The starting design was an antibody Fv modelled against a CopY/TcrY family copper transport repressor from Bacillota. Its heavy-chain loops lay across a partly hydrophobic patch of helices and loops, with CDR-L1 of the light chain alongside. All structures and binding outcomes described here were computed predictions, and none was measured experimentally.

Target sequence: MKELTKSEEQMMDIFWDSKEALTSVDIVKMQVKATWTNGLVHNIIRSLVQNGYLKECGMEQFGRQYARKLMPALTREEYIAKLMIQKSEGKSSVKQMVVALAKESEDMEQVIEELEEIIRKLKEEQ

Starting design: VH: EVQLVQSGAEVKKPGESLKISCKGSGYTSIVFLIGWVRQMPGKGLEWMGLIGLLLLGKEYSPSFQGQVTISADKSITTAYLQWSSLKASDTAMYYCARRRVSLPRGADSWGQGTLVTVSS VL: DIVMTQTPLSSPVTLGQPASISCRSSQSLLDDFGEQELSWLQQRPGQPPRLLIYEASERASGVPDRFSGSGAGTDFTLKISRVEAEDVGVYYCMQSVQLPYTFGGGTKVEIK

Structure prediction before any mutation:
């Protein structure tokens, strides 16, 4: 899996936060202070689709043109997890990673409750 | 459908500070631009500035640059308009307006308005 | 800044008759995507503004078909085919092609 560049991560944050499908035109029109040119927006989105971070889910007409509607192909959490696994190169245990993450939490008790729920759900999938 | 709910009317004295709010109600995404519009008594509409909830970029109309502060908290889908020192000439109705750029187009919404009265 | 000029300033209309409001901009309102970034707003007495028309000619949700918009570039028109009592108020055009967004001066529609 290719790690996101800074601009690609900023673009993915838009899609992850939006809670709805967006077109490249939406991104351009939503920039109050332009971060990216129109051409750069199109290029970043093309890269994200090609690398499996965004997927097409429809079309939208604007003026005399059409634009692809796009949504995340994976969640932010899925990306972070895949990145962690890739950087560990298989040398860290899932147990030790989970413990480390829980220790960075401001509310260990809530994390423990969430982990118990996760364990229950995973056992049901077996 | 998203509705914009503004904070209540304010009566203030010159020199006081004020922060008024505009909150999207219900379940909403943050894929909006929020604008602030002033309407002085008996006058037309004046665009004050704009803020994007996703990117938090903002732009002021030149006559309002340095006169007010526009901000937002995307975690609660709320935009703010703020004065550090009110003047009597700030007496007006203030509206927030949503600019939706995704489908459906034309879902622009307006808040109910916040009347600000500044007098001795 | 794009200057928006509305005419007439006041439009007294007999109930059931048409009304026509003109808006002229100092610059083209055509955006980079081929859309006319011109909106029409209605402000009934004592109420906030309400979107009627976007992209020069598209009616917003819930707007009766007696309202229609037309025009391109710098010249735009709002028509009310048969004015009803509930149409009393002030109408504004607004451009959103470049910041700062700007409004026309308003047209008061009233029943005579």
């Amino acid at each position: 899996m290719k790690e996101l560049t800074k601009s690609e991560e900023q673009m993915m944050d838009i899609f992850w936060d939006s809670k709805e499908a967006l077109t490249s035109v939406d991104i351009v029109k939503m920039q109050v202070k332009a971060t990216w040119t129109n051409g750069l927006v199109h290029n970043i989105i093309r890269s994200l689709v090609q690398n499996g971070y965004l997927k097409e889910c429809g079309m939208e007409q604007f003026g005399r043109q059409y634009a692809r509607k796009l949504m995340p192909a994976l969640t932010r959490e899925e990306y972070i997890a895949k990145l962690m696994i890739q950087k560990s190169e298989g040398k860290s245990s899932v147990k030790q990673m989970v413990v480390a993450l829980a220790k960075e939490s401001e509310d260990m008790e809530q994390v423990i409750e969430e982990l118990e729920e996760i364990i229950r759900k995973l056992k049901e999938e077996q | 459908e998203v509705q914009l709910v503004q904070s209540g009317a304010e009566v203030k004295k010159p020199g006081e500070s004020l922060k008024i709010s505009c909150k999207g109600s219900g379940y909403t995404s943050i894929v909006f631009l929020i604008g602030w519009v002033r309407q002085m008594p008996g006058k037309g509409l004046e665009w004050m500035g704009l803020i994007g909830l996703l990117l938090l970029g903002k732009e002021y109309s030149p006559s309002f640059q340095g006169q007010v502060t526009i901000s937002a908290d995307k975690s609660i889908t709320t935009a703010y308009l703020q004065w550090s020192s009110l003047k009597a000439s700030d007496t007006a109705m203030y509206y927030c307006a949503r600019r939706r750029v995704s489908l459906p187009r034309g879902a622009d919404s307006w808040g109910q308005g916040t009347l600000v009265t500044v007098s001795s | 800044d794009i200057v928006m000029t509305q005419t007439p300033l006041s439009s007294p209309v007999t109930l059931g008759q048409p009304a026509s409001i003109s808006c002229r901009s100092s610059q083209s309102l055509l955006d980079d995507f081929g859309e006319q970034e011109l909106s029409w707003l209605q402000q009934r007495p004592g109420q906030p503004p309400r979107l009627l028309i976007y992209e020069a000619s598209e009616r917003a949700s819930g707007v009766p078909d007696r309202f229609s918009g037309s025009g391109a570039g710098t010249d735009f028109t709002l028509k009310i085919s048969r004015v009803e009592a509930e149409d009393v108020g002030v109408y504004y055009c607004m451009q959103s092609v470049q910041l700062p967004y700007t409004f026309g001066g308003g047209t008061k529609v009233e029943i005579k």

Binder residues carry the prefix H: (heavy) or L: (light), and residues without a prefix belong to the target. Numbering is sequential along each chain and follows no antibody scheme.

In the starting model, H:Val31, H:Leu33, H:Leu54 and H:Val101 surrounded Met30, while H:Leu54 and H:Leu55 covered Ile14, and H:Leu50 and L:Leu99 met Val32. Lys29 formed salt bridges with L:Asp31, L:Glu35 and L:Glu37. Acidic Glu20 paired with H:Arg100, and Asp17 with framework residue H:Lys74. Each step mutated the running best, initially this design, and was compared with it.

In step 1, H:p.Ile30Leu with H:p.Val101Leu had no appreciable effect on predicted binding. H:Ile30 in CDR-H1 had only grazed Asp17 and Ser18, and leucine grazed Asp17 alone. In CDR-H3, H:Leu101 rested against Lys29 and Met30 as valine had, so the extra carbon found no new partner. Neither mutation was kept.

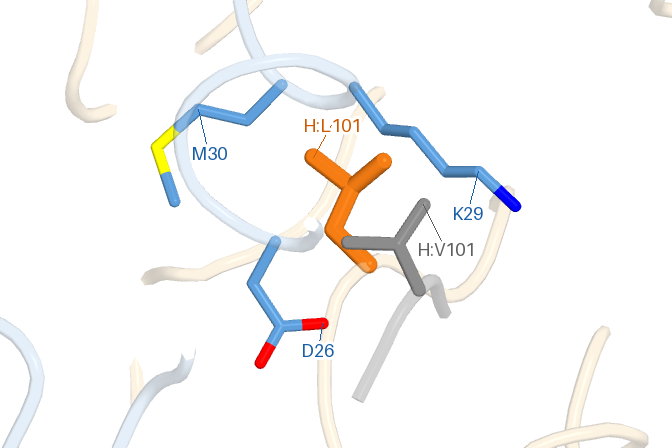
H:p.Val101Leu beside Asp26, Lys29 and Met30, with the old side chain in gray, the new one in orange and target residues in blue. Dashes in these pictures mark polar contacts in a single prediction; some don't hold up in repeat predictions, and the text doesn't count them.

In step 2, H:p.Ser102His was neither a gain nor a loss in modelled binding. Histidine preserved this CDR-H3 position's hydrogen bond to Glu20, added one to Asp26 and lay against Leu22 and Asp26. However, the salt bridge from H:Arg100 to Glu20 disappeared, possibly offsetting the additions. Serine was retained.

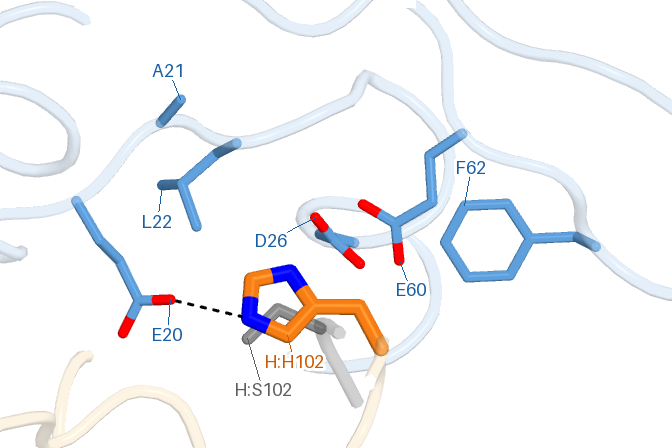
H:p.Ser102His with Glu20, Leu22, Asp26 and neighbouring target residues.

In step 3, predicted affinity following H:p.Gly57Phe and L:p.Phe33Ile turned out far lower. H:Gly57 in CDR-H2 had been just within reach of Val32, and L:Phe33 had covered Val25, Val28, Lys29 and Phe62. The variant could not be placed reliably on the target, so its contacts were unknown. A bulky ring replacing glycine may have disturbed CDR-H2, but neither mutation was tested alone. Both were discarded.

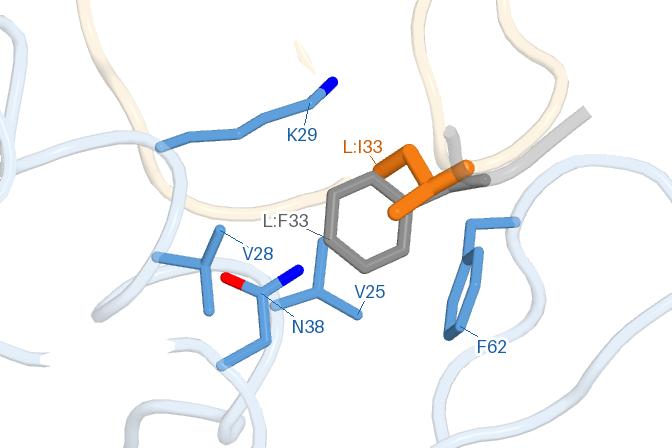
L:p.Phe33Ile shown with Val25, Val28, Lys29, Asn38 and Phe62.

The computed outcome of step 4, H:p.Ile30Val with L:p.Phe33Asn, was no real change in binding. H:Val30 stayed marginal, near Asp17. Of the aromatic ring's former partners, the small, polar L:Asn33 held only Val25. The ring therefore seemed dispensable, suggesting that its removal alone did not account for step 3. The running best stayed the same.

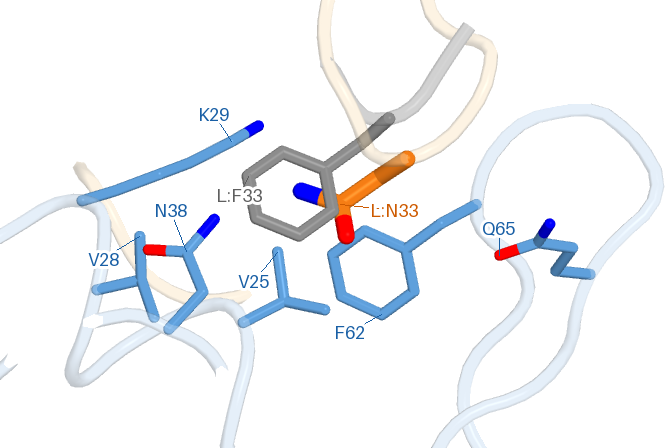
L:p.Phe33Asn and the target surface around Val25, Val28, Lys29 and Phe62.

For L:p.Glu35Phe in step 5, the predicted change in binding was negligible. Glutamate had paired with Lys29, leaned on Phe62 and hydrogen-bonded to the Gly63 backbone. Phenylalanine simply lay against Phe62 and Gly63, while H:Glu59 gained contact with Lys33 and H:Leu103 with Phe62. New packing may have balanced the lost polar interactions. The mutation was not adopted.

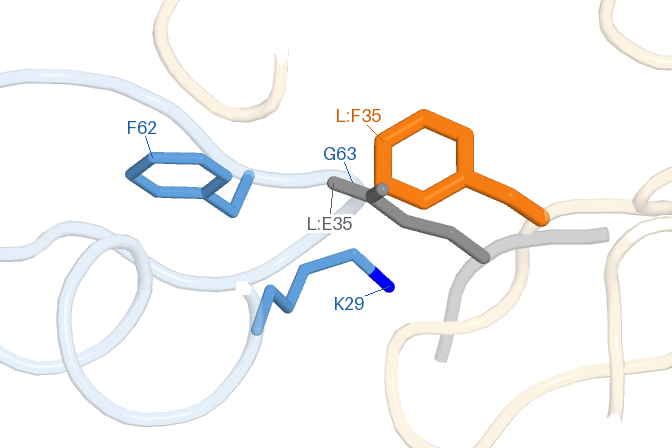
L:p.Glu35Phe near Lys29, Phe62 and Gly63.

Step 6 set L:p.Asp32His with L:p.Glu35Leu against the running best, and modelled binding was indistinguishable. L:His32 skimmed Asn38 as aspartate had. L:Leu35 maintained contact with Phe62 but gave up the salt bridge and backbone hydrogen bond, again suggesting that this acid was optional. Elsewhere, H:Arg99 approached the like-charged Lys29, and H:Val31 left Met30. Neither mutation was carried forward.

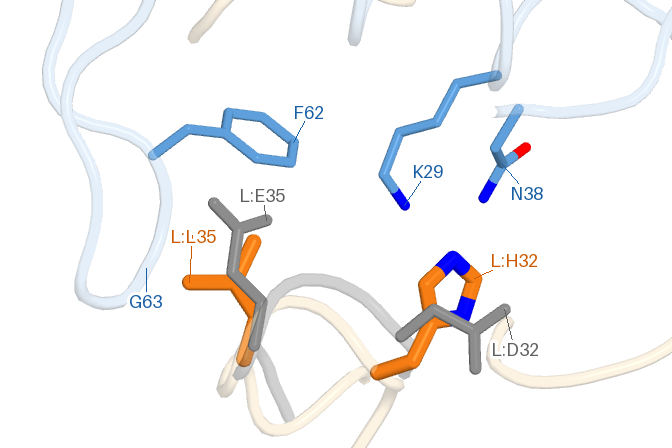
L:p.Glu35Leu and L:p.Asp32His with Lys29, Asn38, Phe62 and Gly63.

In step 7, H:p.Ser102Asn left predicted binding essentially unaffected. The amide hydrogen-bonded to Glu20, as the serine hydroxyl had, and also reached Asp26. H:Val31 again lost its contact with Met30, which may have cancelled any benefit. The starting design remained the running best.

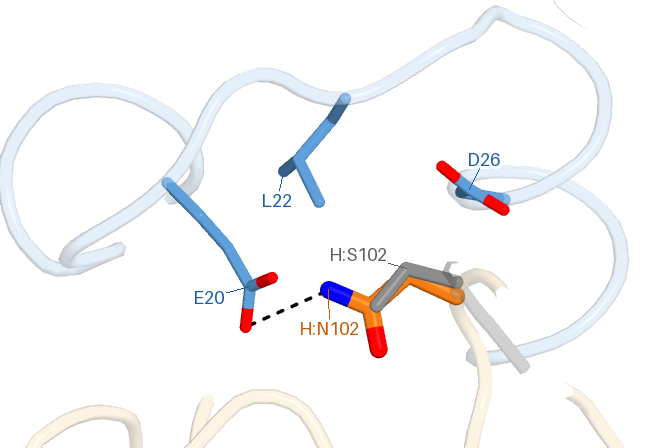
H:p.Ser102Asn beside Glu20, Leu22 and Asp26.

In step 8, H:p.Arg105Val was neither an advance nor a setback in computed binding. This CDR-H3 arginine had rested on Phe62 with its positive charge close to Lys29, whereas valine made no lasting contact. Any relief of repulsion may have been offset by lost interactions, including H:Arg100 with Glu20 and H:Leu103 with Glu60. Arginine stayed.

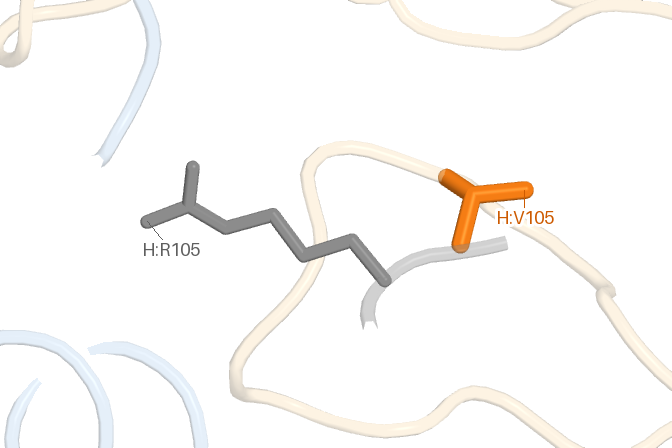
H:p.Arg105Val, with the old binder overlaid on the new pose and no target residue close enough to be drawn.

In step 9, predicted affinity after H:p.Phe32Val and L:p.Asp32Gln came out higher. Neither residue at heavy-chain position 32 engaged the target consistently. Where L:Asp32 had merely brushed Asn38, the longer, neutral glutamine hydrogen-bonded to it and also made a backbone hydrogen bond to Gln65, although the salt bridge between L:Asp31 and Lys29 lapsed. The new bonds were a plausible cause, but an indirect effect of H:Val32 on its loop could not be excluded. This variant became the running best.

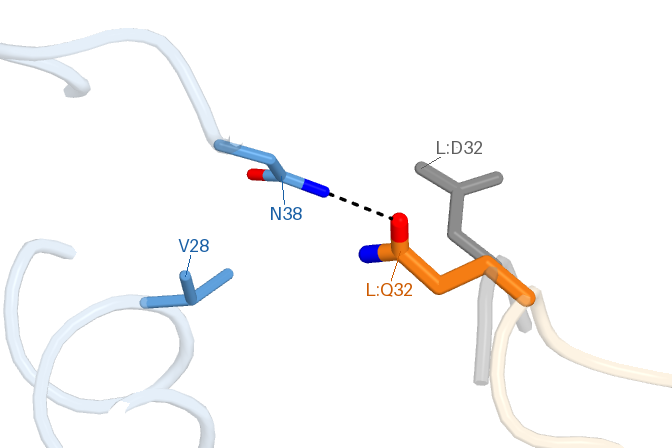
L:p.Asp32Gln near Val28 and Asn38.

The outcome of step 10, H:p.Val31Asn with H:p.Gly57Thr, was a loss of predicted binding. H:Val31 had fitted among Ser18, Glu20, Leu22 and Met30. Asparagine hydrogen-bonded to Glu20 but packed only against Met30. H:Thr57 made glancing contact with Met30 and Val32, and L:Leu99 regained its packing against Val32. Either a polar group in valine's niche or the loss of glycine's flexibility could have been responsible. Both mutations were dropped.

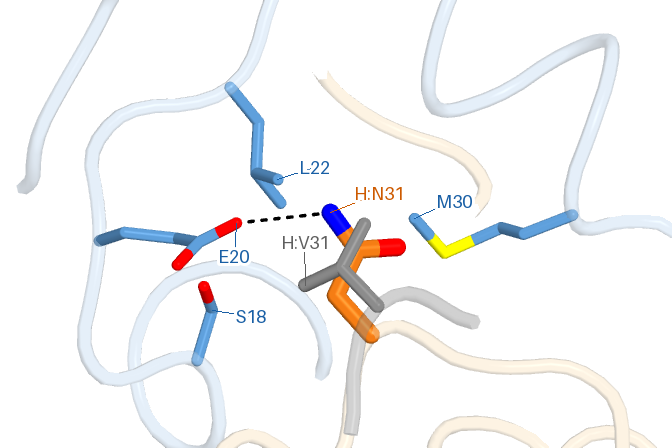
H:p.Val31Asn among Ser18, Glu20, Leu22 and Met30.

For H:p.Gly52Ser in step 11, the computed change in binding was an increase. This CDR-H2 glycine had scarcely reached Val32. Serine settled against Met30 and hydrogen-bonded to its backbone, suggesting that a small hydroxyl side chain filled a gap and satisfied a polar group within a hydrophobic patch. The mutation joined the running best.

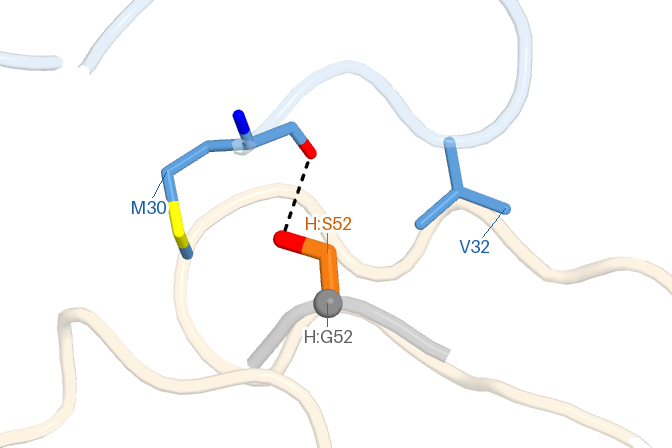
H:p.Gly52Ser beside Met30 and Val32.

Step 12 compared H:p.Leu54Val with the running best and found predicted binding about equal. Leucine in CDR-H2 had spanned Ile14, Asp17, Ser18 and Met30. The shorter valine kept only the hydrophobic partners, Ile14 and Met30, which apparently sufficed even though H:Ser52 stopped packing against Met30. The mutation was set aside.

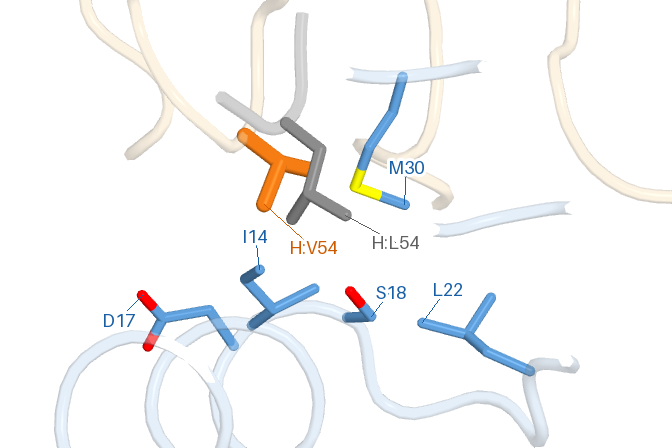
H:p.Leu54Val with Ile14, Asp17, Ser18, Leu22 and Met30.

In step 13, H:p.Leu54Gln with H:p.Ser102Gln improved modelled binding. H:Gln54 gave up Ser18 and Met30 but stayed against Ile14 and Asp17 and hydrogen-bonded to the latter. H:Ser102 had by then only fleeting contact with Glu20, Asp26 and Glu60, whereas H:Gln102 lay along Glu20, Leu22 and Asp26. H:Val31 shifted from Glu20 and Leu22 to Ile14 and Asp17, H:Leu103 gained Phe62, and H:Ser29 lost its hydrogen bond to Glu20. Glutamine's aliphatic stem and amide tip may have suited these mixed hydrophobic and acidic surfaces, although the individual contributions were not separated. Both mutations were carried forward.

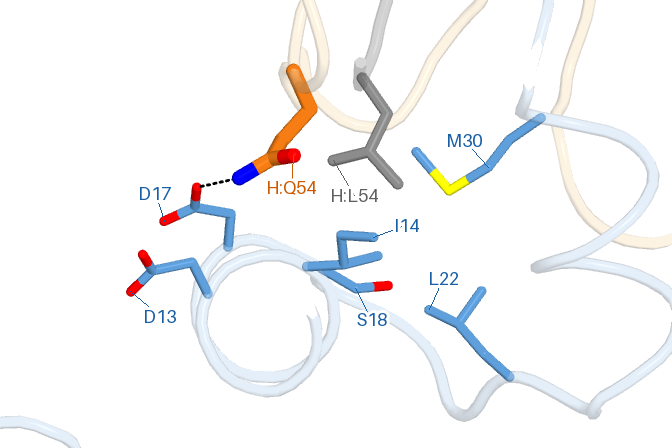
H:p.Leu54Gln and the target surface around Ile14, Asp17, Ser18 and Met30.

In step 14, H:p.Leu33Ile with H:p.Ser52Tyr was a large setback in predicted binding. H:Leu33 had pressed against Met30 and Val32, but isoleucine had no stable target contact. H:Tyr52 took up those same residues, which serine only brushed in the running best, and H:Gln102 lost Glu20. The β-branched isoleucine may have fitted poorly, or the large ring may have displaced it. Neither mutation was kept.

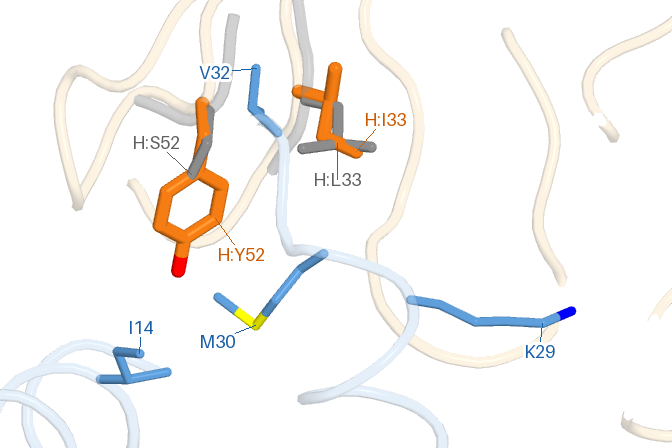
H:p.Ser52Tyr and H:p.Leu33Ile with Ile14, Lys29, Met30 and Val32.

In step 15, expected affinity following H:p.Leu50Tyr proved lower. Leucine in CDR-H2 had made a hydrophobic contact with Val32, which tyrosine hardly reached despite its size. The rigid, polar-tipped ring probably matched this spot less well than an aliphatic side chain. Leucine was retained.

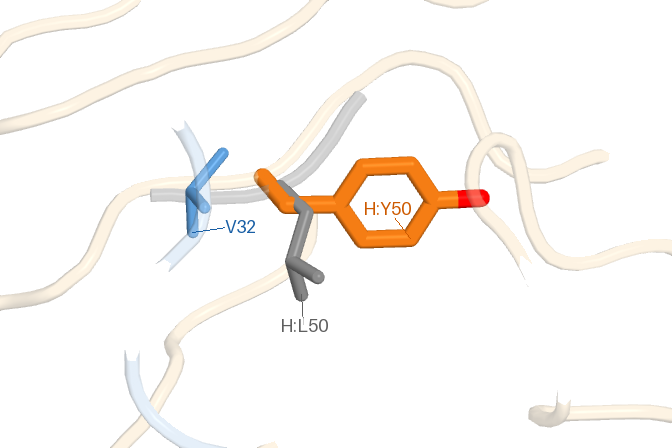
H:p.Leu50Tyr near Val32.

The result of step 16, L:p.Asp31Tyr, was a loss of computed binding. In the running best, L:Asp31 had recovered its salt bridge with Lys29. Tyrosine lay against the lysine but could not complement its charge, and L:Phe33 came away from Val28 and Lys29. Both the missing charge and the added bulk may have contributed. The mutation was rejected.

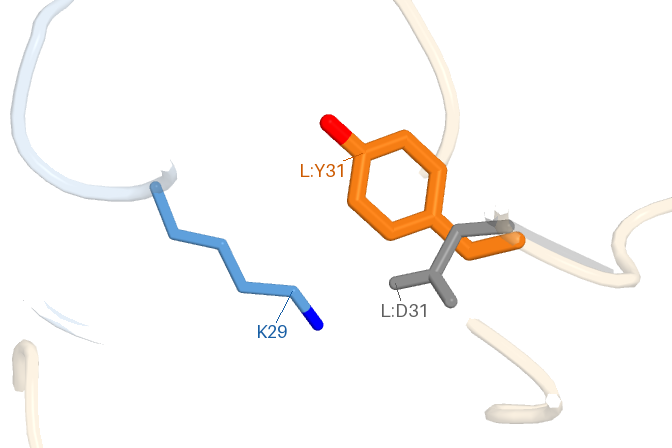
L:p.Asp31Tyr beside Lys29.

The best design overall was the variant from step 13, carrying H:p.Phe32Val, H:p.Gly52Ser, H:p.Leu54Gln, H:p.Ser102Gln and L:p.Asp32Gln. It ranked far above the start in predicted binding, and its interface was modelled with moderate confidence.

Final design: VH: EVQLVQSGAEVKKPGESLKISCKGSGYTSIVVLIGWVRQMPGKGLEWMGLISLQLLGKEYSPSFQGQVTISADKSITTAYLQWSSLKASDTAMYYCARRRVQLPRGADSWGQGTLVTVSS VL: DIVMTQTPLSSPVTLGQPASISCRSSQSLLDQFGEQELSWLQQRPGQPPRLLIYEASERASGVPDRFSGSGAGTDFTLKISRVEAEDVGVYYCMQSVQLPYTFGGGTKVEIK

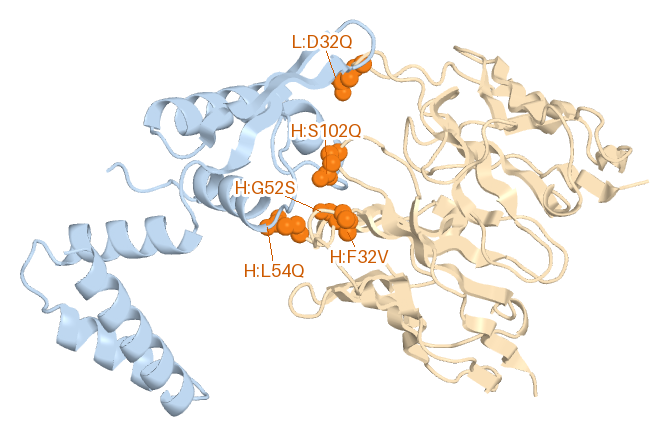
The whole final complex, with the target in pale blue, the binder in pale orange and side chains that differ from the start as orange spheres.

Taken together, the predictions favored an aliphatic core over Ile14, Met30 and Val32, supplied by H:Val31, H:Leu33, H:Leu50, H:Leu55 and H:Val101. Beside it they favored the small H:Ser52, the only gain traced to a single mutation, although its contacts later loosened. Lys29 was best met by acidic CDR-L1 residues: L:Asp31 was preferred to tyrosine, L:Glu35 was replaceable, and L:Glu37 was untested. Around this centre, the preferred designs used long, neutral amides, with L:Gln32 at Asn38, H:Gln54 at Asp17 and H:Gln102 along Glu20 and Asp26, each introduced as part of a pair.

The predictions disfavored tyrosine in place of H:Leu50 or L:Asp31. With less certainty, because the mutations were paired, they also argued against a ring replacing H:Ser52, isoleucine replacing H:Leu33 or L:Phe33, a polar residue replacing H:Val31, and a larger residue replacing H:Gly57. They favored keeping the core compact and aliphatic, matching the charge of Lys29, and reaching the polar rim with glutamine.